The target is an mRNA interferase from Lactobacillaceae.

Target sequence: MQLHQGDIITVNFKDTEGHEQRGQRPALVVSDDHYNRFTRTVKVVAITSHGTDFPLHVVLPAGLQTFGQVLTEQERSIDPQAREVEFIERCPQEVLDKVLDLVTASY

Starting binder: DPEAERRAVIRSLIARLRRHPGEPVDLMIAALEWFLKNGPLLNWDGEPPADPEESFRELHRIASRMIARLEQ

Here is the predicted structure of the unmutated complex.
Amino acid sequence: MQLHQGDIITVNFKDTEGHEQRGQRPALVVSDDHYNRFTRTVKVVAITSHGTDFPLHVVLPAGLQTFGQVLTEQERSIDPQAREVEFIERCPQEVLDKVLDLVTASY
Amino acid sequence: DPEAERRAVIRSLIARLRRHPGEPVDLMIAALEWFLKNGPLLNWDGEPPADPEESFRELHRIASRMIARLEQ
Repeated sequence: MQLHQGDIITVNFKDTEGHEQRGQRPALVVSDDHYNRFTRTVKVVAITSHGTDFPLHVVLPAGLQTFGQVLTEQERSIDPQAREVEFIERCPQEVLDKVLDLVTASY
Repeated sequence: DPEAERRAVIRSLIARLRRHPGEPVDLMIAALEWFLKNGPLLNWDGEPPADPEESFRELHRIASRMIARLEQ
């Protein structure tokens, strides 16, 4: 599966010491397409329903399949061949642009 | 005192950012002020991070890159 910047995906993380069943979590791909192809990895930021009032978190707009806040300060690198990844939807460009302004993952 | 040093760095970043008002700079300032009041951010799982300095490093990186772009 080829992932692109702006894809909202689910990722199954191995670390399940939290209270989540199966560990499937939504995430937003922030690395650009050249990086993704060259490295065969993607950089993502988590989407969580554990809301706080932290100002850098970007609340997803109504109307998406995905609900929650983008944790723009918490970037991770993921090998999509090594994990269960499922594409959900494209992030609206306005939201993606706001996230990218705050994230240091893409060039 | 490492805690005092980190807080002083955060305040310095805020002062530099205030020279460039507007989005997303105002949002970054609010986030740094939030961090000074509340301490470390929760991780992806909604739990405190294993490394208590992780939030400082992430915010410092973001703010520093923003300042670098604004001051060039």

Every structure and outcome described here is a computational prediction, with nothing measured in the lab.

## Design 1: E58V

Swapping E58V in the binder's third helix improves the modelled interface. Both side chains lie against the target's E73, but valine probably suits the spot because it avoids putting two negative charges together. This design becomes the template for further swaps.

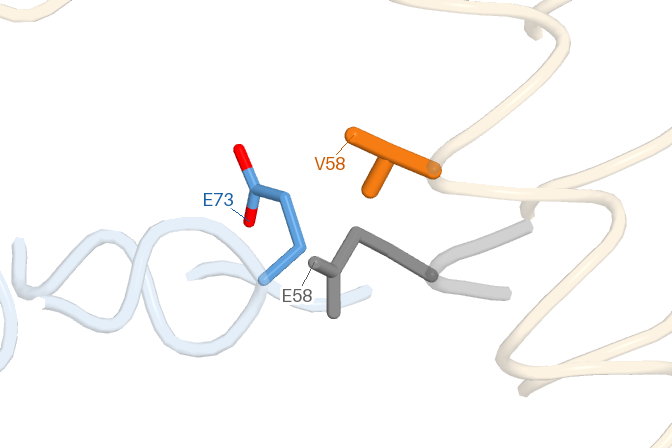
E58V beside the target's E73, with the old side chain in gray, the new one in orange and target residues in blue. These views use one predicted model apiece and draw its polar contacts as dashes; the description keeps to bonds found in a majority of the models.

## Design 2: L42M

With L42M, the modelled interface holds steady. This binder loop residue loses its packing against the target's T52 but keeps its hydrogen bond to Q74, which comes from the backbone and needs no particular side chain. The template retains leucine.

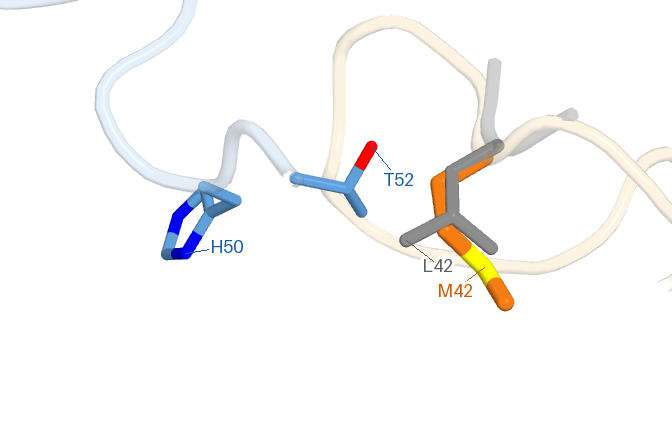
L42M with the target's H50 and T52.

## Design 3: R65I

R65I leaves the modelled interface about where it was. Like arginine, isoleucine rests against S106 and Y107 at the target's C-terminus, so the positive charge seems dispensable. The swap is not kept.

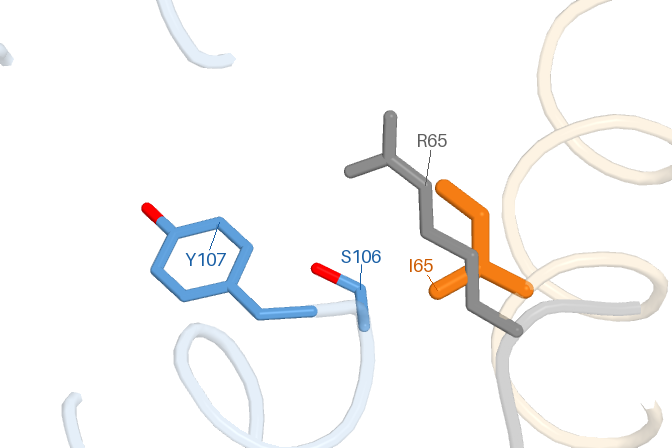
R65I with the target's S106 and Y107.

## Design 4: A31V

The modelled interface deteriorates sharply with A31V. The alanine, in the binder's second helix, nestles against the target's F54, P55 and L56. With valine, the binder cannot be placed reliably, which suggests there is no room for a branched side chain. Alanine stays.

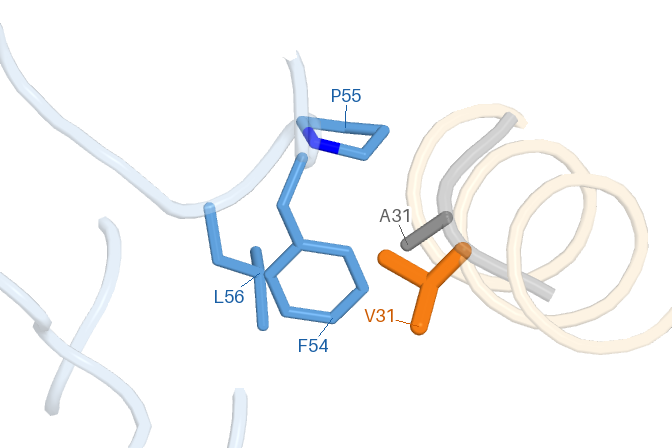
A31V with the target's F54, P55 and L56.

## Design 5: L59F

L59F makes the modelled interface deteriorate severely. Leucine reaches from the third helix to the target's F54, while the phenylalanine version yields no trustworthy binding arrangement. A rigid ring may be too bulky here, and the template keeps leucine.

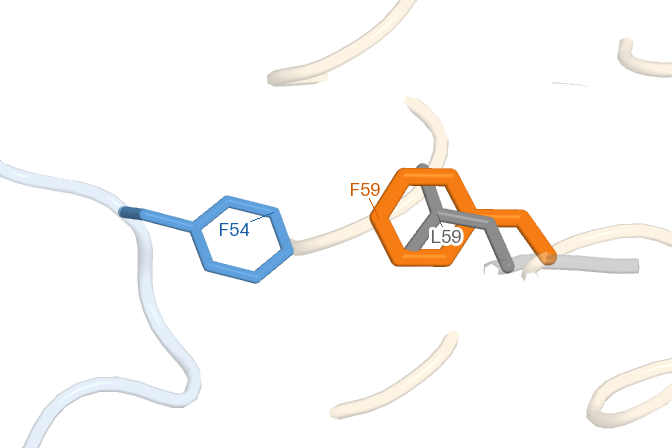
L59F with the target's F54.

## Design 6: R69T

After R69T, the modelled interface is essentially unchanged. Arginine lies against the target's A105 and hydrogen-bonds to its backbone, whereas the shorter threonine makes no lasting contact. The binder's R65 also lets go of the target's S106. These contacts appear to add little, and the template is unaltered.

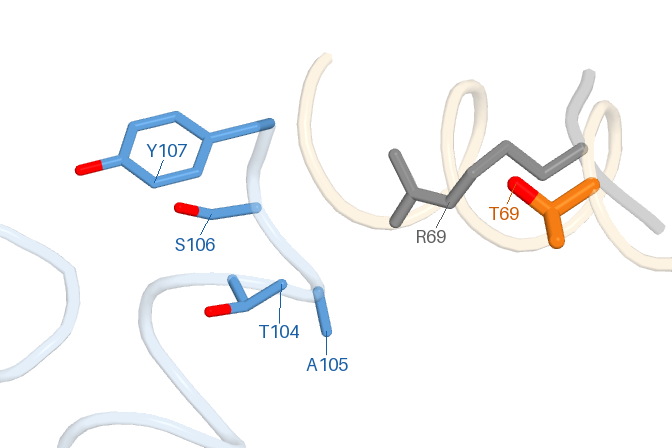
R69T with target residues T104 through Y107.

## Design 7: V58I

V58I improves the modelled interface. Isoleucine still leans on the target's E73, and its extra carbon may cover more of the glutamate's nonpolar stem. The binder's M66 also picks up contact with the target's A105. This is the new template.

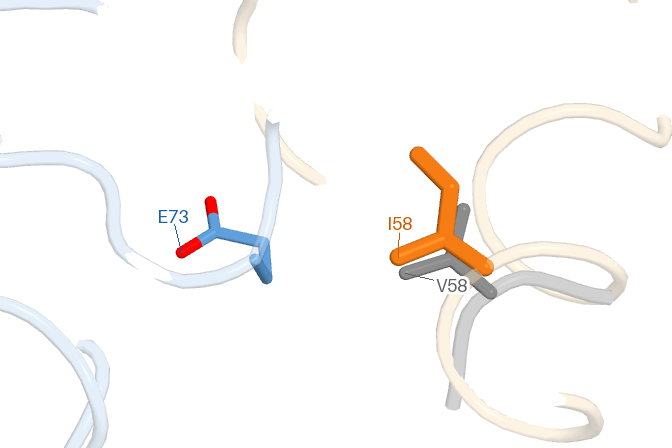
V58I with the target's E73.

## Design 8: W34F

With W34F, the modelled interface deteriorates. Tryptophan spans target residues T52 through P55 and hydrogen-bonds to D53. Phenylalanine still meets D53, F54 and P55, but misses T52 and has no ring NH to donate that bond, a likely reason for the decline. The binder's L27 also comes away from the target's P55 and L56. Tryptophan remains.

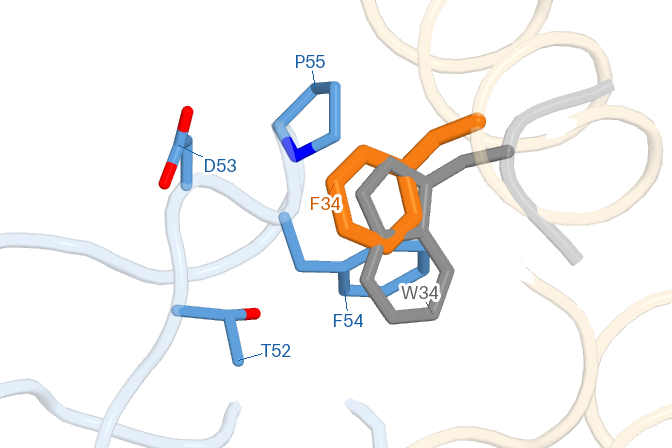
W34F with the target's T52, D53, F54 and P55.

## Design 9: L41I

The modelled interface improves with L41I. Both isomers sit against the target's F54 and E73. Elsewhere, the binder's R65 gains a hydrogen bond to the backbone of target Y107, while binder residues D45, I62 and M66 lose their links to R25, E73 and A105, respectively. That mixed exchange doesn't readily explain the gain. I41 joins the template.

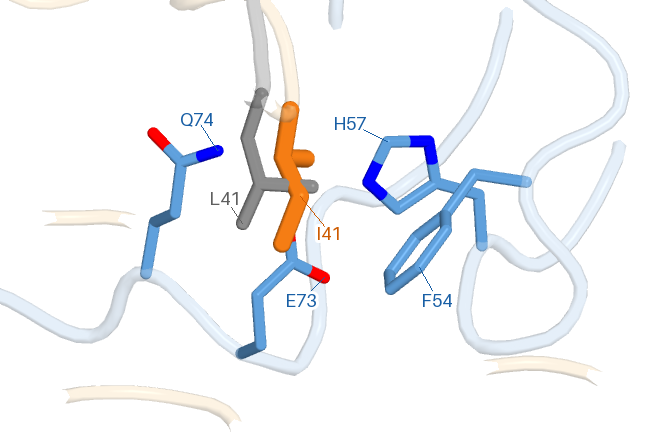
L41I with the target's F54, H57, E73 and Q74.

## Design 10: I62V

Trimming the third helix with I62V makes the modelled interface deteriorate. Valine still touches the target's S106, but the binder's L59 separates from the target's F54, and its R65 and R69 rearrange their contacts with the target's C-terminal end. Isoleucine's extra bulk may help seat the helix, and it is retained.

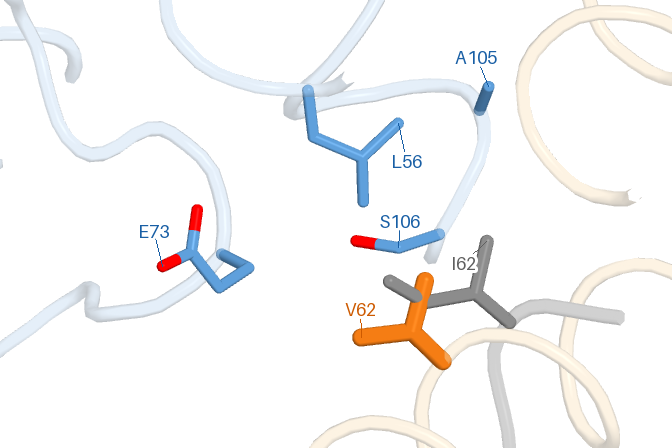
I62V with the target's L56, E73, A105 and S106.

## Design 11: I58N

On swapping I58N, the modelled interface deteriorates. Asparagine stays against the target's E73 and hydrogen-bonds to its backbone, as the binder's R61 now does too, while R65 loses its bond to the target's Y107. Burying a polar group may cost more than the new bonds repay, in line with valine and isoleucine beating glutamate here. I58 stays.

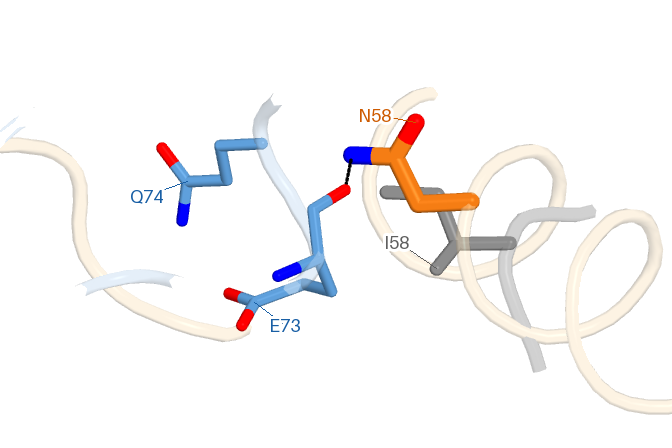
I58N with the target's E73 and Q74.

## Design 12: W34F

Tried on the template that now carries I41, W34F again makes the modelled interface deteriorate. The ring keeps its packing, but the hydrogen bond to the target's D53 disappears, and this time the binder's L59 loses touch with the target's F54. The repeat points to that bond being useful, and W34 is kept.

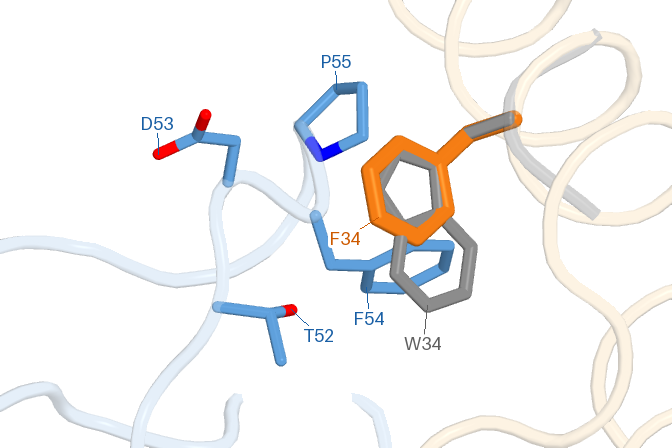
W34F alongside target residues T52 through P55.

## Design 13: R65G

R65G improves the modelled interface. Arginine's packing and hydrogen bond with the target's Y107 vanish, and glycine merely grazes S106. In exchange, the binder's I62 meets the target's E73, M66 meets A105, and R69 bonds to the backbone of T104. Since isoleucine made no difference earlier, clearing away the side chain may be what lets the helix settle. G65 enters the template.

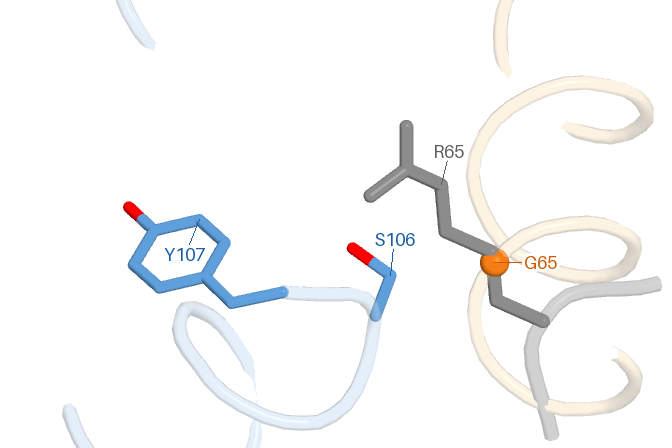
R65G with the target's S106 and Y107.

## Design 14: M28A/W44E

Together, M28A/W44E improve the modelled interface. Binder position 28 only brushes the target's L56, before and after. At position 44, tryptophan lay against the target's R22 and R25. Glutamate instead touches A46 and forms a salt bridge with R76, preserving the backbone hydrogen bond to T48.

The binder's D45 also regains its salt bridge to R25, while its L27 loosens from the target's P55, L56 and L102. An acidic loop plausibly suits this arginine-rich patch, though neither swap is tested alone. Both go into the template.

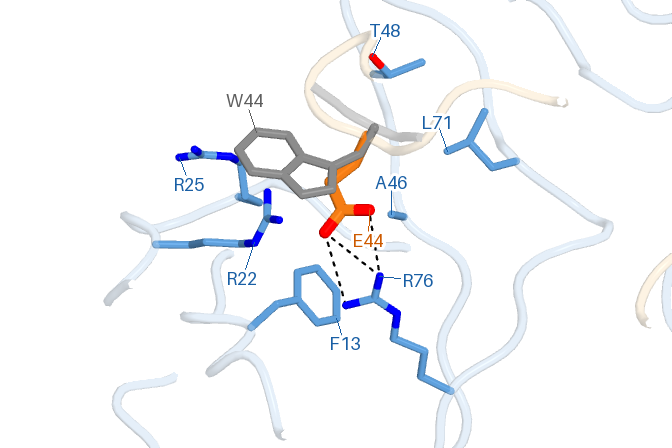
W44E with the target's F13, R22, R25, A46, T48, L71 and R76.

## Design 15: M66W

The modelled interface deteriorates with M66W. Methionine contacts the target's A105 and S106, but tryptophan reaches only A105. The binder's I62 and R69 lose their holds on target E73 and T104, although L27 and L59 gain packing along the target's F54–L56 stretch. The large ring may shift the helix, so methionine's flexibility could matter. M66 stays.

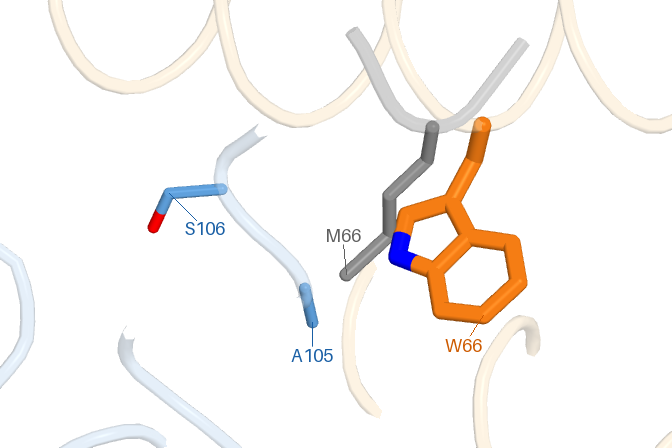
M66W with the target's A105 and S106.

## Design 16: I41Q/M66L

With I41Q/M66L, the modelled interface deteriorates badly. Glutamine remains against the target's F54 but trades packing on E73 for a hydrogen bond. Leucine fails to sustain methionine's contacts with target A105 and S106, and the binder's I62 and R69 again release E73 and T104. Either swap could be responsible, and neither is kept.

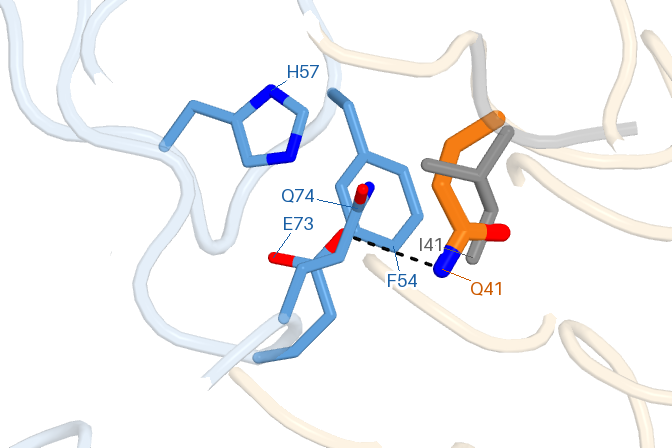
I41Q with the target's F54, H57, E73 and Q74.

## Design 17: L27Y

L27Y makes no real difference to the modelled interface. Leucine only skims the target's P55, L56 and L102, while tyrosine rests against K98 and L102 and hydrogen-bonds to K98. These new contacts may be too exposed to help. The template keeps L27.

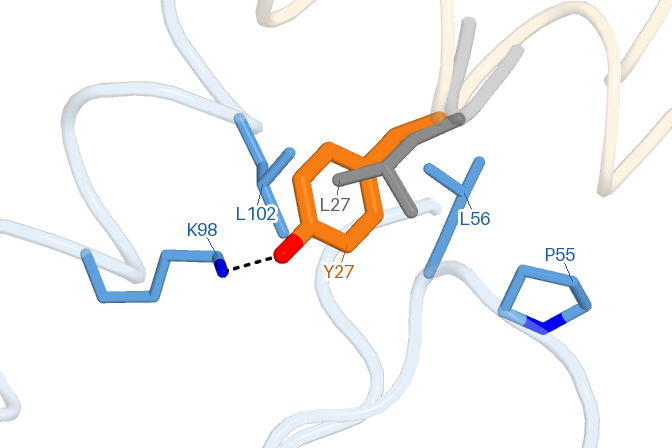
L27Y with the target's P55, L56, K98 and L102.

## Design 18: A30L/D45L

The modelled interface stays level with A30L/D45L. Binder position 30 touches the target's P55 as either residue, while at 45 a salt bridge to the target's R25 gives way to plain packing. The bridge seems replaceable, though the two swaps could offset each other. Neither is adopted.

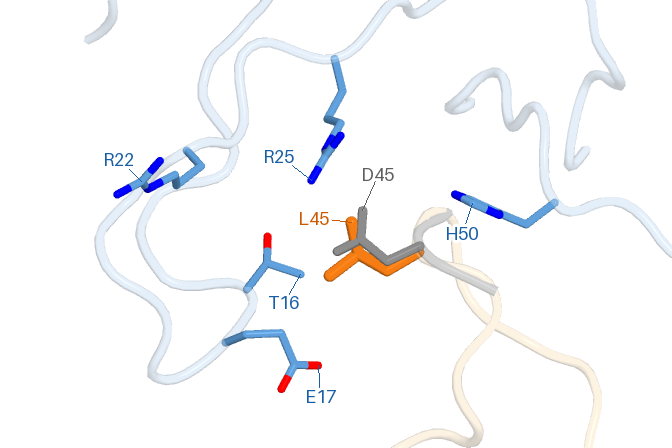
D45L with the target's T16, E17, R22, R25 and H50.

## Design 19: N43D

With N43D, the modelled interface barely moves. Asparagine lightly touches the target's T48, L71 and Q74, and aspartate adds only a faint contact with R22. Without a salt bridge, the added charge appears to bring little, and N43 stays.

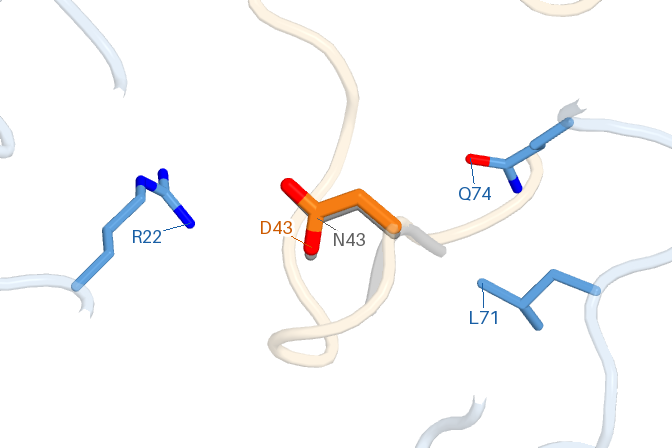
N43D with the target's R22, L71 and Q74.

## What this target wants

The best overall is design 14, which carries M28A/L41I/W44E/E58I/R65G. Its modelled interface is confidently predicted and far better than the starting one.

Final binder: DPEAERRAVIRSLIARLRRHPGEPVDLAIAALEWFLKNGPILNEDGEPPADPEESFRILHRIASGMIARLEQ

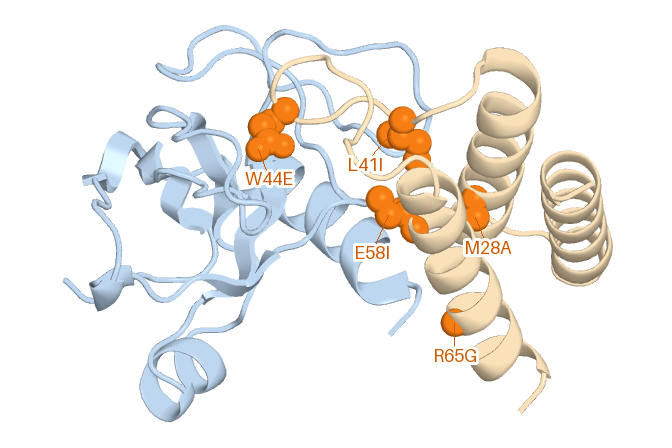
The final complex, with the target in pale blue, the binder in pale orange and side chains that differ from the start as orange spheres.

The predictions favor a close fit around the target's D53–L56 loop. On the binder, that means a small alanine at 31 and tryptophan at 34, able both to pack and to hydrogen-bond to D53. Nearby, leucine at 59 fares far better than phenylalanine.

Around the target's E73, they favor branched, nonpolar side chains, with isoleucine at binder positions 41, 58 and 62. Along the target's C-terminal end, they prefer glycine at binder position 65 and a flexible methionine at 66.

The binder's loop attaches through backbone hydrogen bonds from 42 and 44 to the target's Q74 and T48. Its E44 and D45 pair with the target's R76 and R25, although the benefit of each charge is not isolated. Binder positions 27, 42, 43 and 69 tolerate the swaps tried, as do 30 and 45 together.

The predictions argue against extra bulk at binder positions 31, 59 and 66, smaller side chains at 34 and 62, and acidic or polar residues at 58. An added hydrogen bond is no guarantee of tighter predicted binding, and here a well-fitting shape often appears to matter more.